# A nanobody on the helical face of a carrier domain

The surface this nanobody covers is a largely hydrophobic patch formed by helices and edged by loops and charged side chains. It belongs to a carrier domain-containing protein from Mycobacteriales.

Target sequence: MNPAEFHELVVDETSLAIAVDDLKTPLDELPGWDSVYMLKLITAIEQRTGKPVSVSALLDARSLDDVRQAVAA

Starting nanobody: DVQLVESGGGLVQAGGSLRLSCAASGFTSSFSLMYWGRQAPGKGREWVSGIEINSGFTAYAKSVKGRFTISRDNAKNTLYLQMNNLKPEDTALYYCARARGRSGPRDYWGQGTQVTVSS

The two are predicted to dock like this:
């Protein structure tokens, strides 16, 4: 999933006003981000890809781009 | 000093039920997100279920939705996974994990508890 597609998924699931460049912003610094959105995003990724989500994507991610890269593999 | 200790695993026949527990100790600060994951022999670790502690929002992997229920006892700092209608494909080492802050680094996961479902 490329960054533009992933950004669209994130906005659809969270309704956050974030830009594509915000995918690289550390989650601790991303305005409006909350950990509930991680659970919603994981569910949406599984639904879109049809594949189980790796726990490593959750535990190692420091930005949304980290999540995107982990699920693109 | 953080420890997560899973318990409640065992051998059960298909269609049966188990309740897993994850006792957290050494946590003196709040945390926001906890998970159950599992690892079957020869497979990677997959996400099973998660709960956001502050809101109580829960989410489930497609393979377990409708059969498993995640919950937490706030007073005991304990996470539970109620597993119903167990299937042989649920056989795995089950472990809990915690994300510090909004998605902090790992090292907040236990040794796991084995669940074996016989046909």

All structures and binding outcomes here are computed predictions, not measurements. Residues are numbered sequentially along each chain, without an antibody numbering scheme.

At the start, binder L33 in CDR1 rests on target S35, M38 and L39, and binder Y35 on target L58 and L59. The nanobody's framework residues R45 and W47 pair their backbones with target V55 and V53. CDR2 covers the area around target V36, while CDR3 reaches target W33 and L59. Each step mutates the working design, the best binder so far, and is compared with it.

## The CDR loops around the hydrophobic patch

Does the S32Q+F57E+S103L variant bind the target more tightly than the starting design? No, it is predicted to bind less tightly. Binder S32 in CDR1 and S103 in CDR3 only graze the target, whereas F57 in CDR2 lies against target V36, L39 and K40. The variant has no reliable placement. Putting a charge on that mostly greasy patch is a plausible cost, though the mutations cannot be separated.

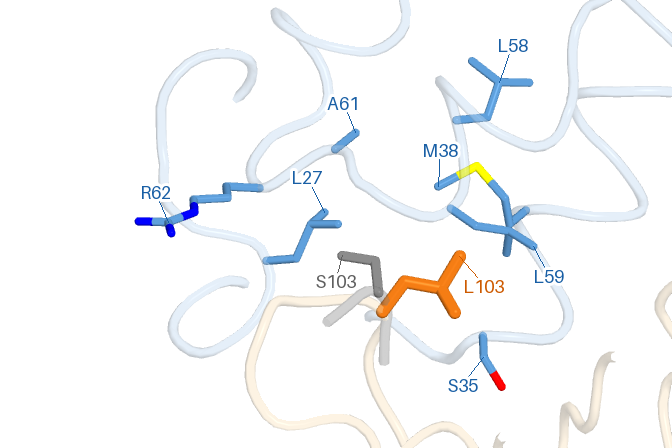
S103L near target L27, A61 and R62, with the old side chain gray, the new one orange and target residues blue. The close-ups each come from a single predicted structure, whose polar contacts are dashed; the description keeps to bonds found in a majority of the models.

Would L33Y+R102Y+G104E leave the nanobody binding any differently? Yes, far more weakly, by prediction. Binder L33 fits against the helix bearing target M38, R102 in CDR3 hydrogen-bonds to the backbone of target L27, D28, L30 and W33, and G104 has no lasting contact. The new contacts are uncertain, but tyrosine may crowd the helix site and cannot reproduce arginine's fan of hydrogen-bond donors.

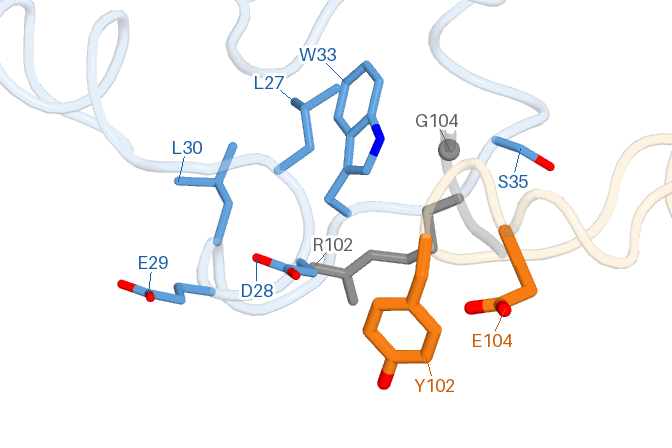
R102Y and G104E beside target L27, D28, L30 and W33.

What happens to binding when the nanobody carries Y35F+G50W+E52Q? It is expected to deteriorate sharply. Binder Y35 loses its hydroxyl, and E52, which hydrogen-bonds to target S35 close to acidic D34, loses its charge. Binder G50 in CDR2 just brushes target L39 and may lack room for tryptophan, although no dependable complex emerges to confirm this.

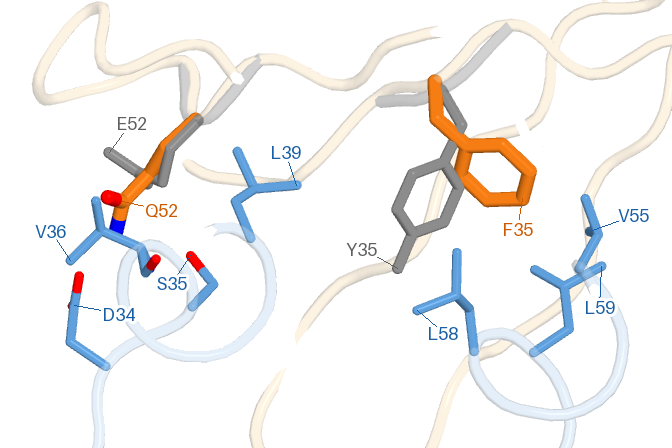
E52Q and Y35F laid onto the earlier pose, with target D34, S35, L58 and L59.

Is binding gained or reduced with F57T+R106Y? Neither; predicted binding is about level. Binder T57 keeps target V36 but releases L39 and K40. In CDR3, Y106 trades a salt bridge to target D60 for packing on L58 as well as L59. Elsewhere, binder A59 meets target L39 and binder R102 loses some backbone bonds. Gains and losses may cancel, and the working design stays.

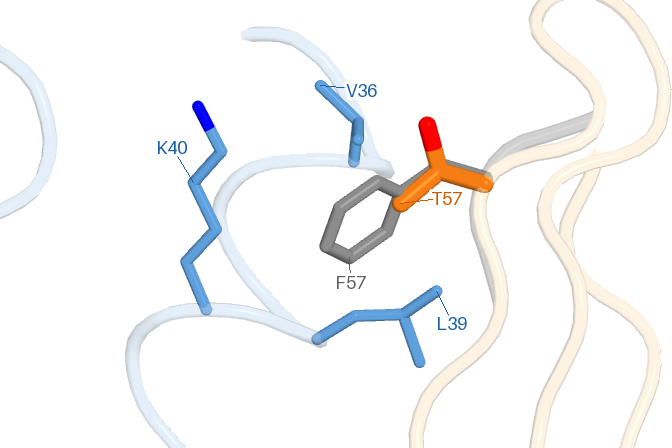
F57T beside target V36, L39 and K40.

Does the S32Q+Y35W+E52V variant bind more tightly? No, less tightly in the prediction, and its position is unresolved. Tryptophan may be too broad for the place binder Y35 occupies on target L58 and L59, while valine cannot make the hydrogen bond from binder E52 to target S35.

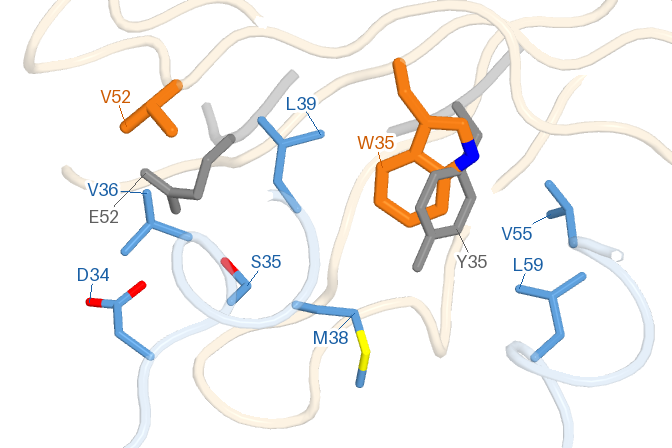
E52V and Y35W with target S35, V36, L39 and L59.

## CDR2 and the helix bearing target L39

Would E52W+A59Y+P105Y make the nanobody bind differently? Yes, it is modelled as binding much more weakly, with no trustworthy pose. Binder A59 in CDR2 skims target L39 and T43, and P105 in CDR3 skims target L59 and R62. Light contact need not mean spare room, so aromatic rings here, or in place of E52, may obstruct the approach.

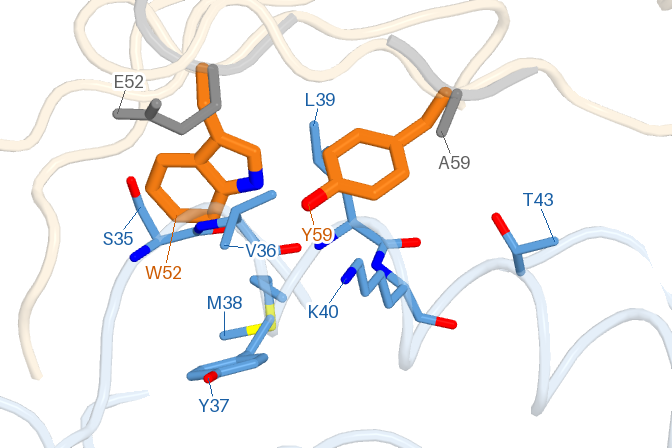
E52W and A59Y laid onto the earlier pose, with target S35, V36, L39 and T43.

What becomes of binding with G50L+S55T? Predicted binding deteriorates greatly. Both CDR2 residues start with only glancing contact, G50 with target L39 and S55 with target V36, and the variant cannot be placed reliably. Threonine adds just a methyl group, so the likelier problem is leucine, which adds bulk and restricts a formerly flexible backbone.

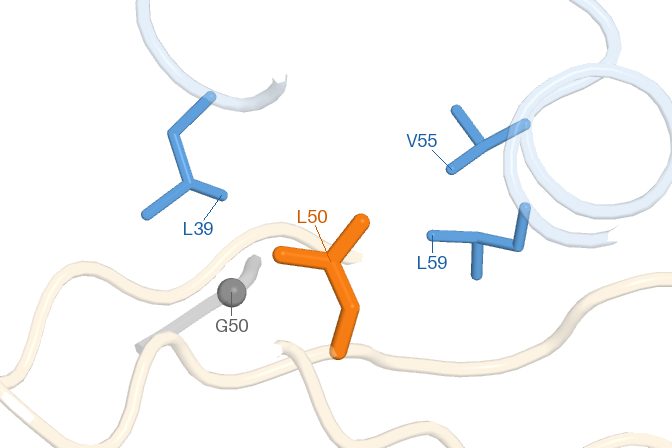
G50L with target L39, V55 and L59.

Is binding gained or reduced with E52L+R102H? Heavily reduced, according to the prediction. Leucine removes the charge near target D34, but also the group that bonds to target S35. Histidine probably falls short of the target backbone that binder R102 reaches. Both explanations are inferences, since the new arrangement is uncertain.

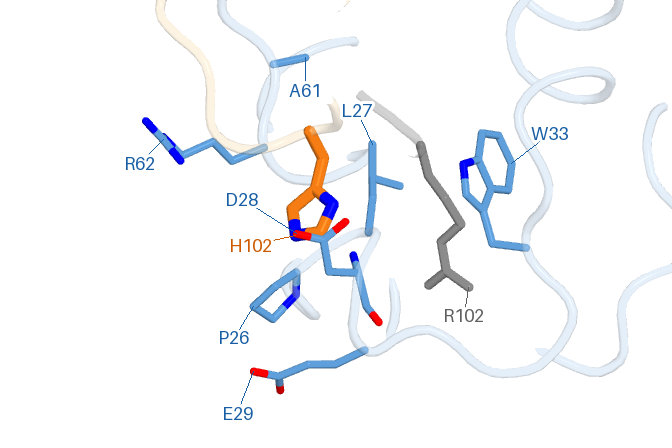
R102H laid onto the earlier pose, near target L27, D28 and W33.

## The central leucines and the polar rim

Does the Y35R+G104I+R106A variant hold the target more tightly? No, its computed binding is weaker, and it finds no convincing pose. Arginine replaces binder Y35's ring with a charge beside target L58 and L59, while alanine removes binder R106's salt bridge to target D60. Either could contribute, as could stiffening CDR3 at G104.

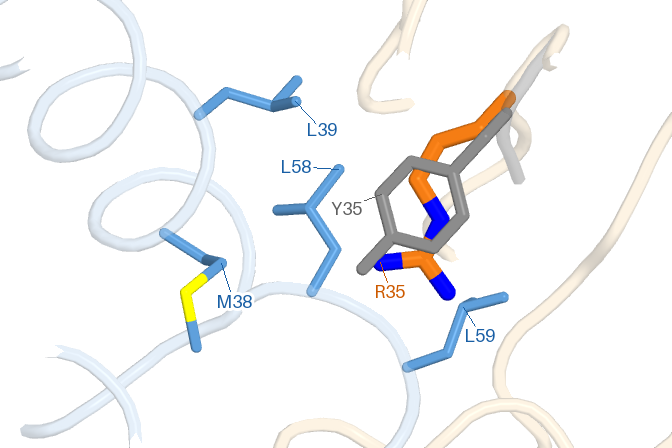
Y35R among target M38, L39, L58 and L59.

Would E52D+R102K+P105S change how the nanobody binds? No, predicted strength is essentially the same. Binder D52 touches target V36 but loses the bond to S35, K102 still engages target L27, D28, L30 and W33, and S105 remains peripheral. Binder R106 loses its salt bridge. Keeping the charges may help the interface tolerate these shifts, but the mutations are not carried forward.

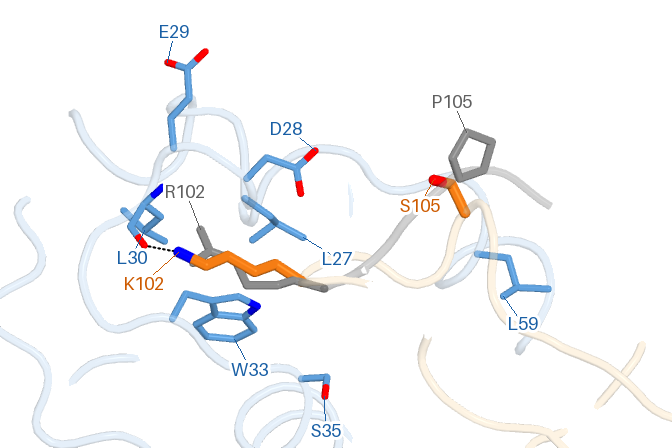
R102K and P105S with target L27, D28, L30, W33 and L59.

What happens when the binder carries L33S+A59M+A97Y? Binding is predicted to deteriorate. Small, polar serine is unlikely to cover target M38 and L39 as binder L33 does. Binder A59 and CDR3's A97, which graze target L39 and L59 respectively, both grow much larger. Without a reliable structure, lost packing cannot be distinguished from crowding.

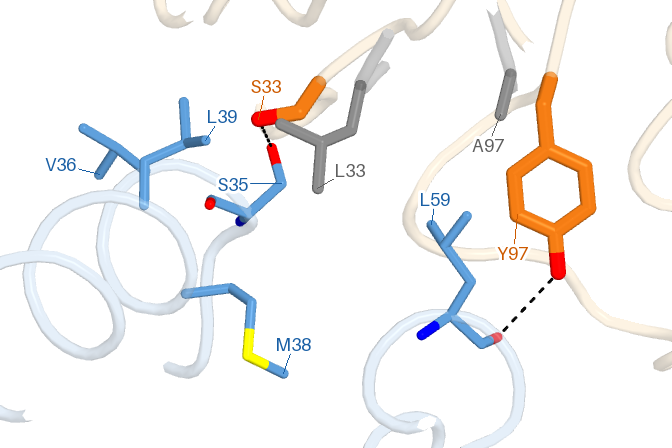
L33S and A97Y with target S35, M38, L39 and L59.

Is binding gained or reduced with F31Y+F57I? Gained, by prediction, and this variant becomes the working design. Binder position 31 in CDR1 has no steady contact before or after, and I57 keeps only target V36. Elsewhere, binder Y35, W47 and A59 gain packing on target I42, V53 and L39 respectively, and binder E52 no longer sits close to target D34, though CDR3 loses some contact. A better overall seating may explain what the mutated residues' own contacts do not.

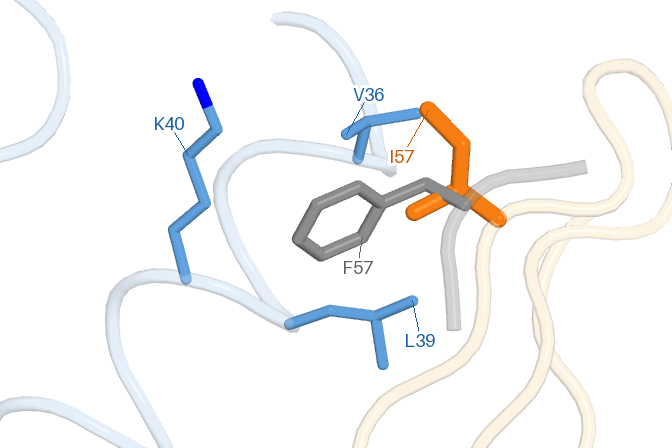
F57I beside target V36, L39 and K40.

## CDR3 and its neighbouring loops

Does the I57F+P105G+R106G variant bind more tightly than the new working design? Yes, far more tightly in the prediction, so it takes over, with Y31 retained. Binder F57 again covers target V36, L39 and K40. Where binder P105 and R106 had no steady contact, G105 and G106 form backbone-to-backbone hydrogen bonds with target A61 and L59 respectively. Binder G101 also bonds to target W33. Glycine's small size and flexibility probably let CDR3 settle against the target, although the restored ring may share the credit.

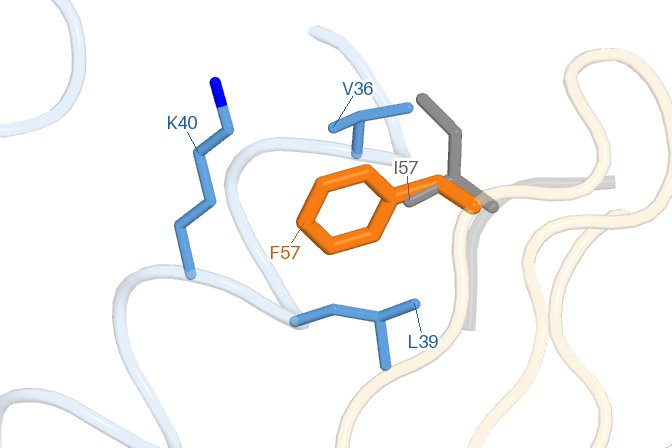
I57F beside target V36, L39 and K40.

Would A97V+A99F+R102L leave binding any different? Yes, it is computed to be far weaker. Binder V97 and F99 in CDR3 both press on target L59, while binder Y35 loses L58 and L59, suggesting that the added bulk displaces existing packing. Binder L102 touches target D28, but the hydrogen bonds from positions 101 and 102 to target W33 disappear.

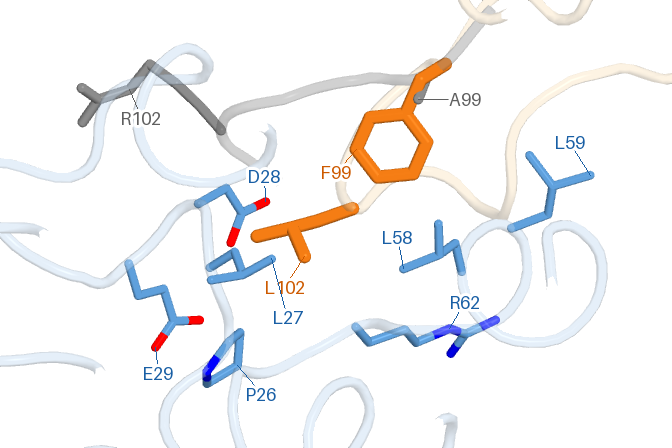
R102L and A99F with target L27, D28, L58 and L59, the old binder laid onto the new pose.

What happens to binding with E52D+F57I+G106S? It is expected to fall steeply. Binder D52 bonds to target S35 but sits near the like charge of D34, and I57 releases target L39 and K40. Binder S106 loses the backbone bond to target L59, and CDR3's bonds to target W33 and A61 go too. E52D and F57I each appear earlier in variants that fare no worse, which points toward G106S without isolating it.

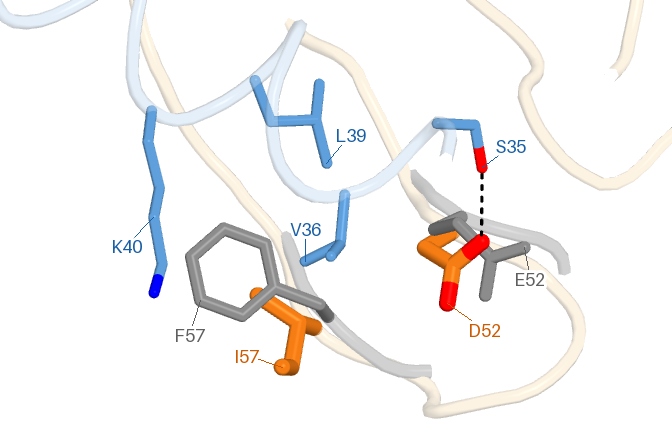
E52D and F57I with target S35, V36, L39 and K40.

Is binding gained or reduced with S32N+G50Y+E52L? Predicted binding is greatly reduced, and the variant's placement is unclear. In the working design, binder S32 hydrogen-bonds to target S35, and E52 lies against target S35 and V36. Both contacts may be disturbed, and tyrosine at binder position 50 fits the pattern of large residues faring badly beside target L39.

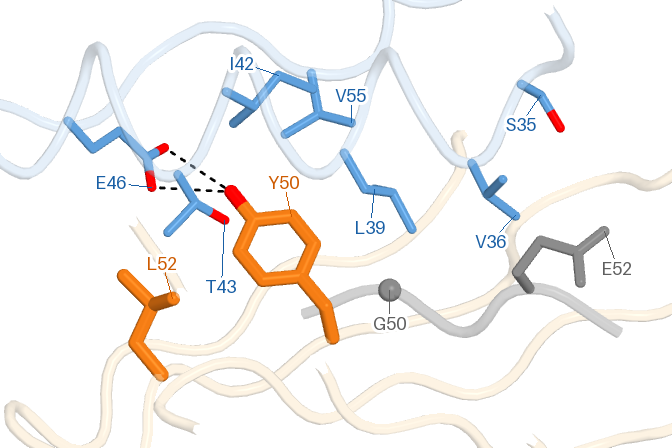
G50Y and E52L with target S35, V36, L39 and I42.

Does the F57I+R102K+G106D variant bind more tightly? No, it is modelled as much weaker, with no reliable pose. Isoleucine probably covers less of the target helix, and lysine may alter the bond to target W33, yet both are tolerated in earlier combinations. Aspartate at binder position 106 could disrupt the backbone pairing with target L59 and bring a negative charge near target D60.

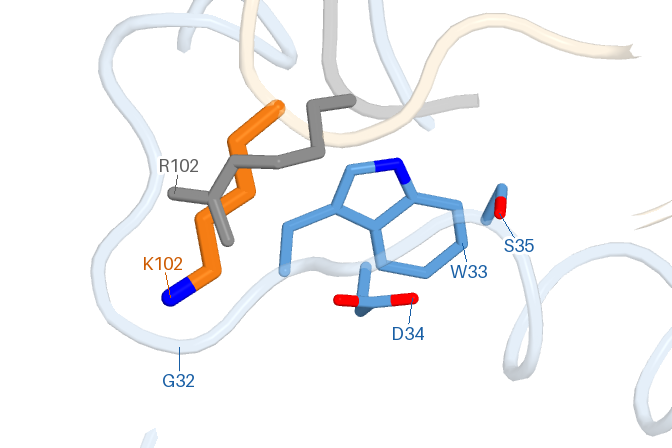
R102K beside target G32, W33, D34 and S35.

Would S32G+S103G+G106A leave the nanobody binding differently? Yes, far more weakly, by prediction. Binder G32 loses the hydrogen bond to target S35, while G103 gains one to target W33. Binder A106 rests on target L59, but its backbone bond shifts to L58, and binder Y35 loses target I42 and L59. Even a methyl group may reposition CDR3 at the expense of central packing, though the other mutations could matter too.

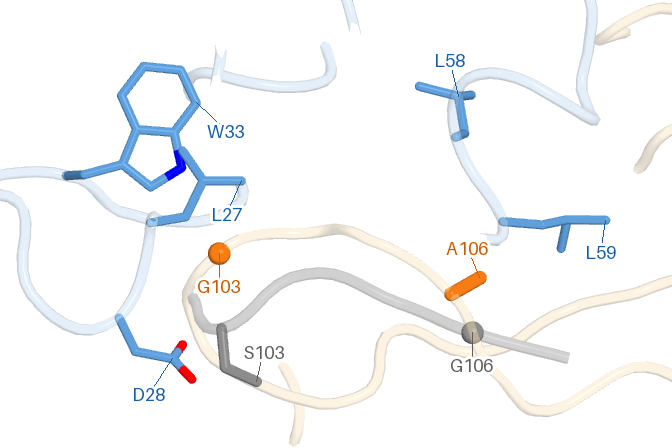
S103G and G106A with target L27, W33, L58 and L59.

## The interface as a whole

The best design overall carries F31Y+P105G+R106G and is predicted to bind far better than the start.

Final nanobody: DVQLVESGGGLVQAGGSLRLSCAASGFTSSYSLMYWGRQAPGKGREWVSGIEINSGFTAYAKSVKGRFTISRDNAKNTLYLQMNNLKPEDTALYYCARARGRSGGGDYWGQGTQVTVSS

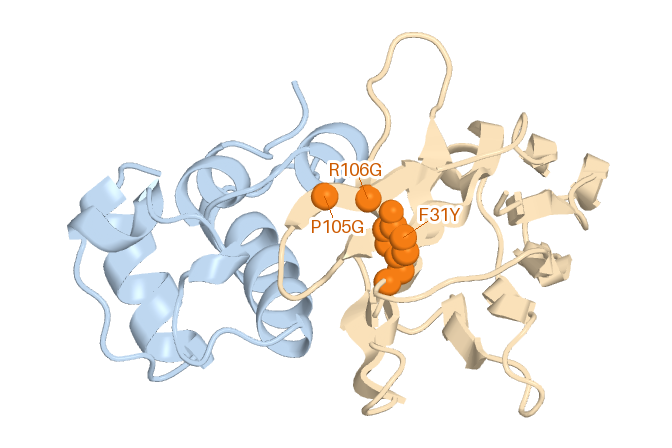
The final complex, with the target pale blue, the binder pale orange and side chains that differ from the start as orange spheres.

The predictions favor hydrophobic cover at the centre: binder L33 on target M38 and L39, Y35 across target L39, I42, V55, L58 and L59, and F57 on target V36, L39 and K40, although position 57 can accept smaller residues. Framework R45 and W47, never varied, add packing and backbone pairing at target V55 and V53.

At the rim, they favor binder S32 and an acidic residue at 52 near target S35, and a long, positive hydrogen-bond donor at 102 by target W33. Glycines at binder positions 105 and 106 appear to let CDR3 bond directly to the backbone of target A61 and L59.

Variants fare poorly when they put bulk at binder positions 50, 97 or 99, replace L33 or Y35, or give G106 a side chain. Because every step combines mutations, these preferences are inferences, but together they suggest preserving the central packing and leaving CDR3 room to lie close.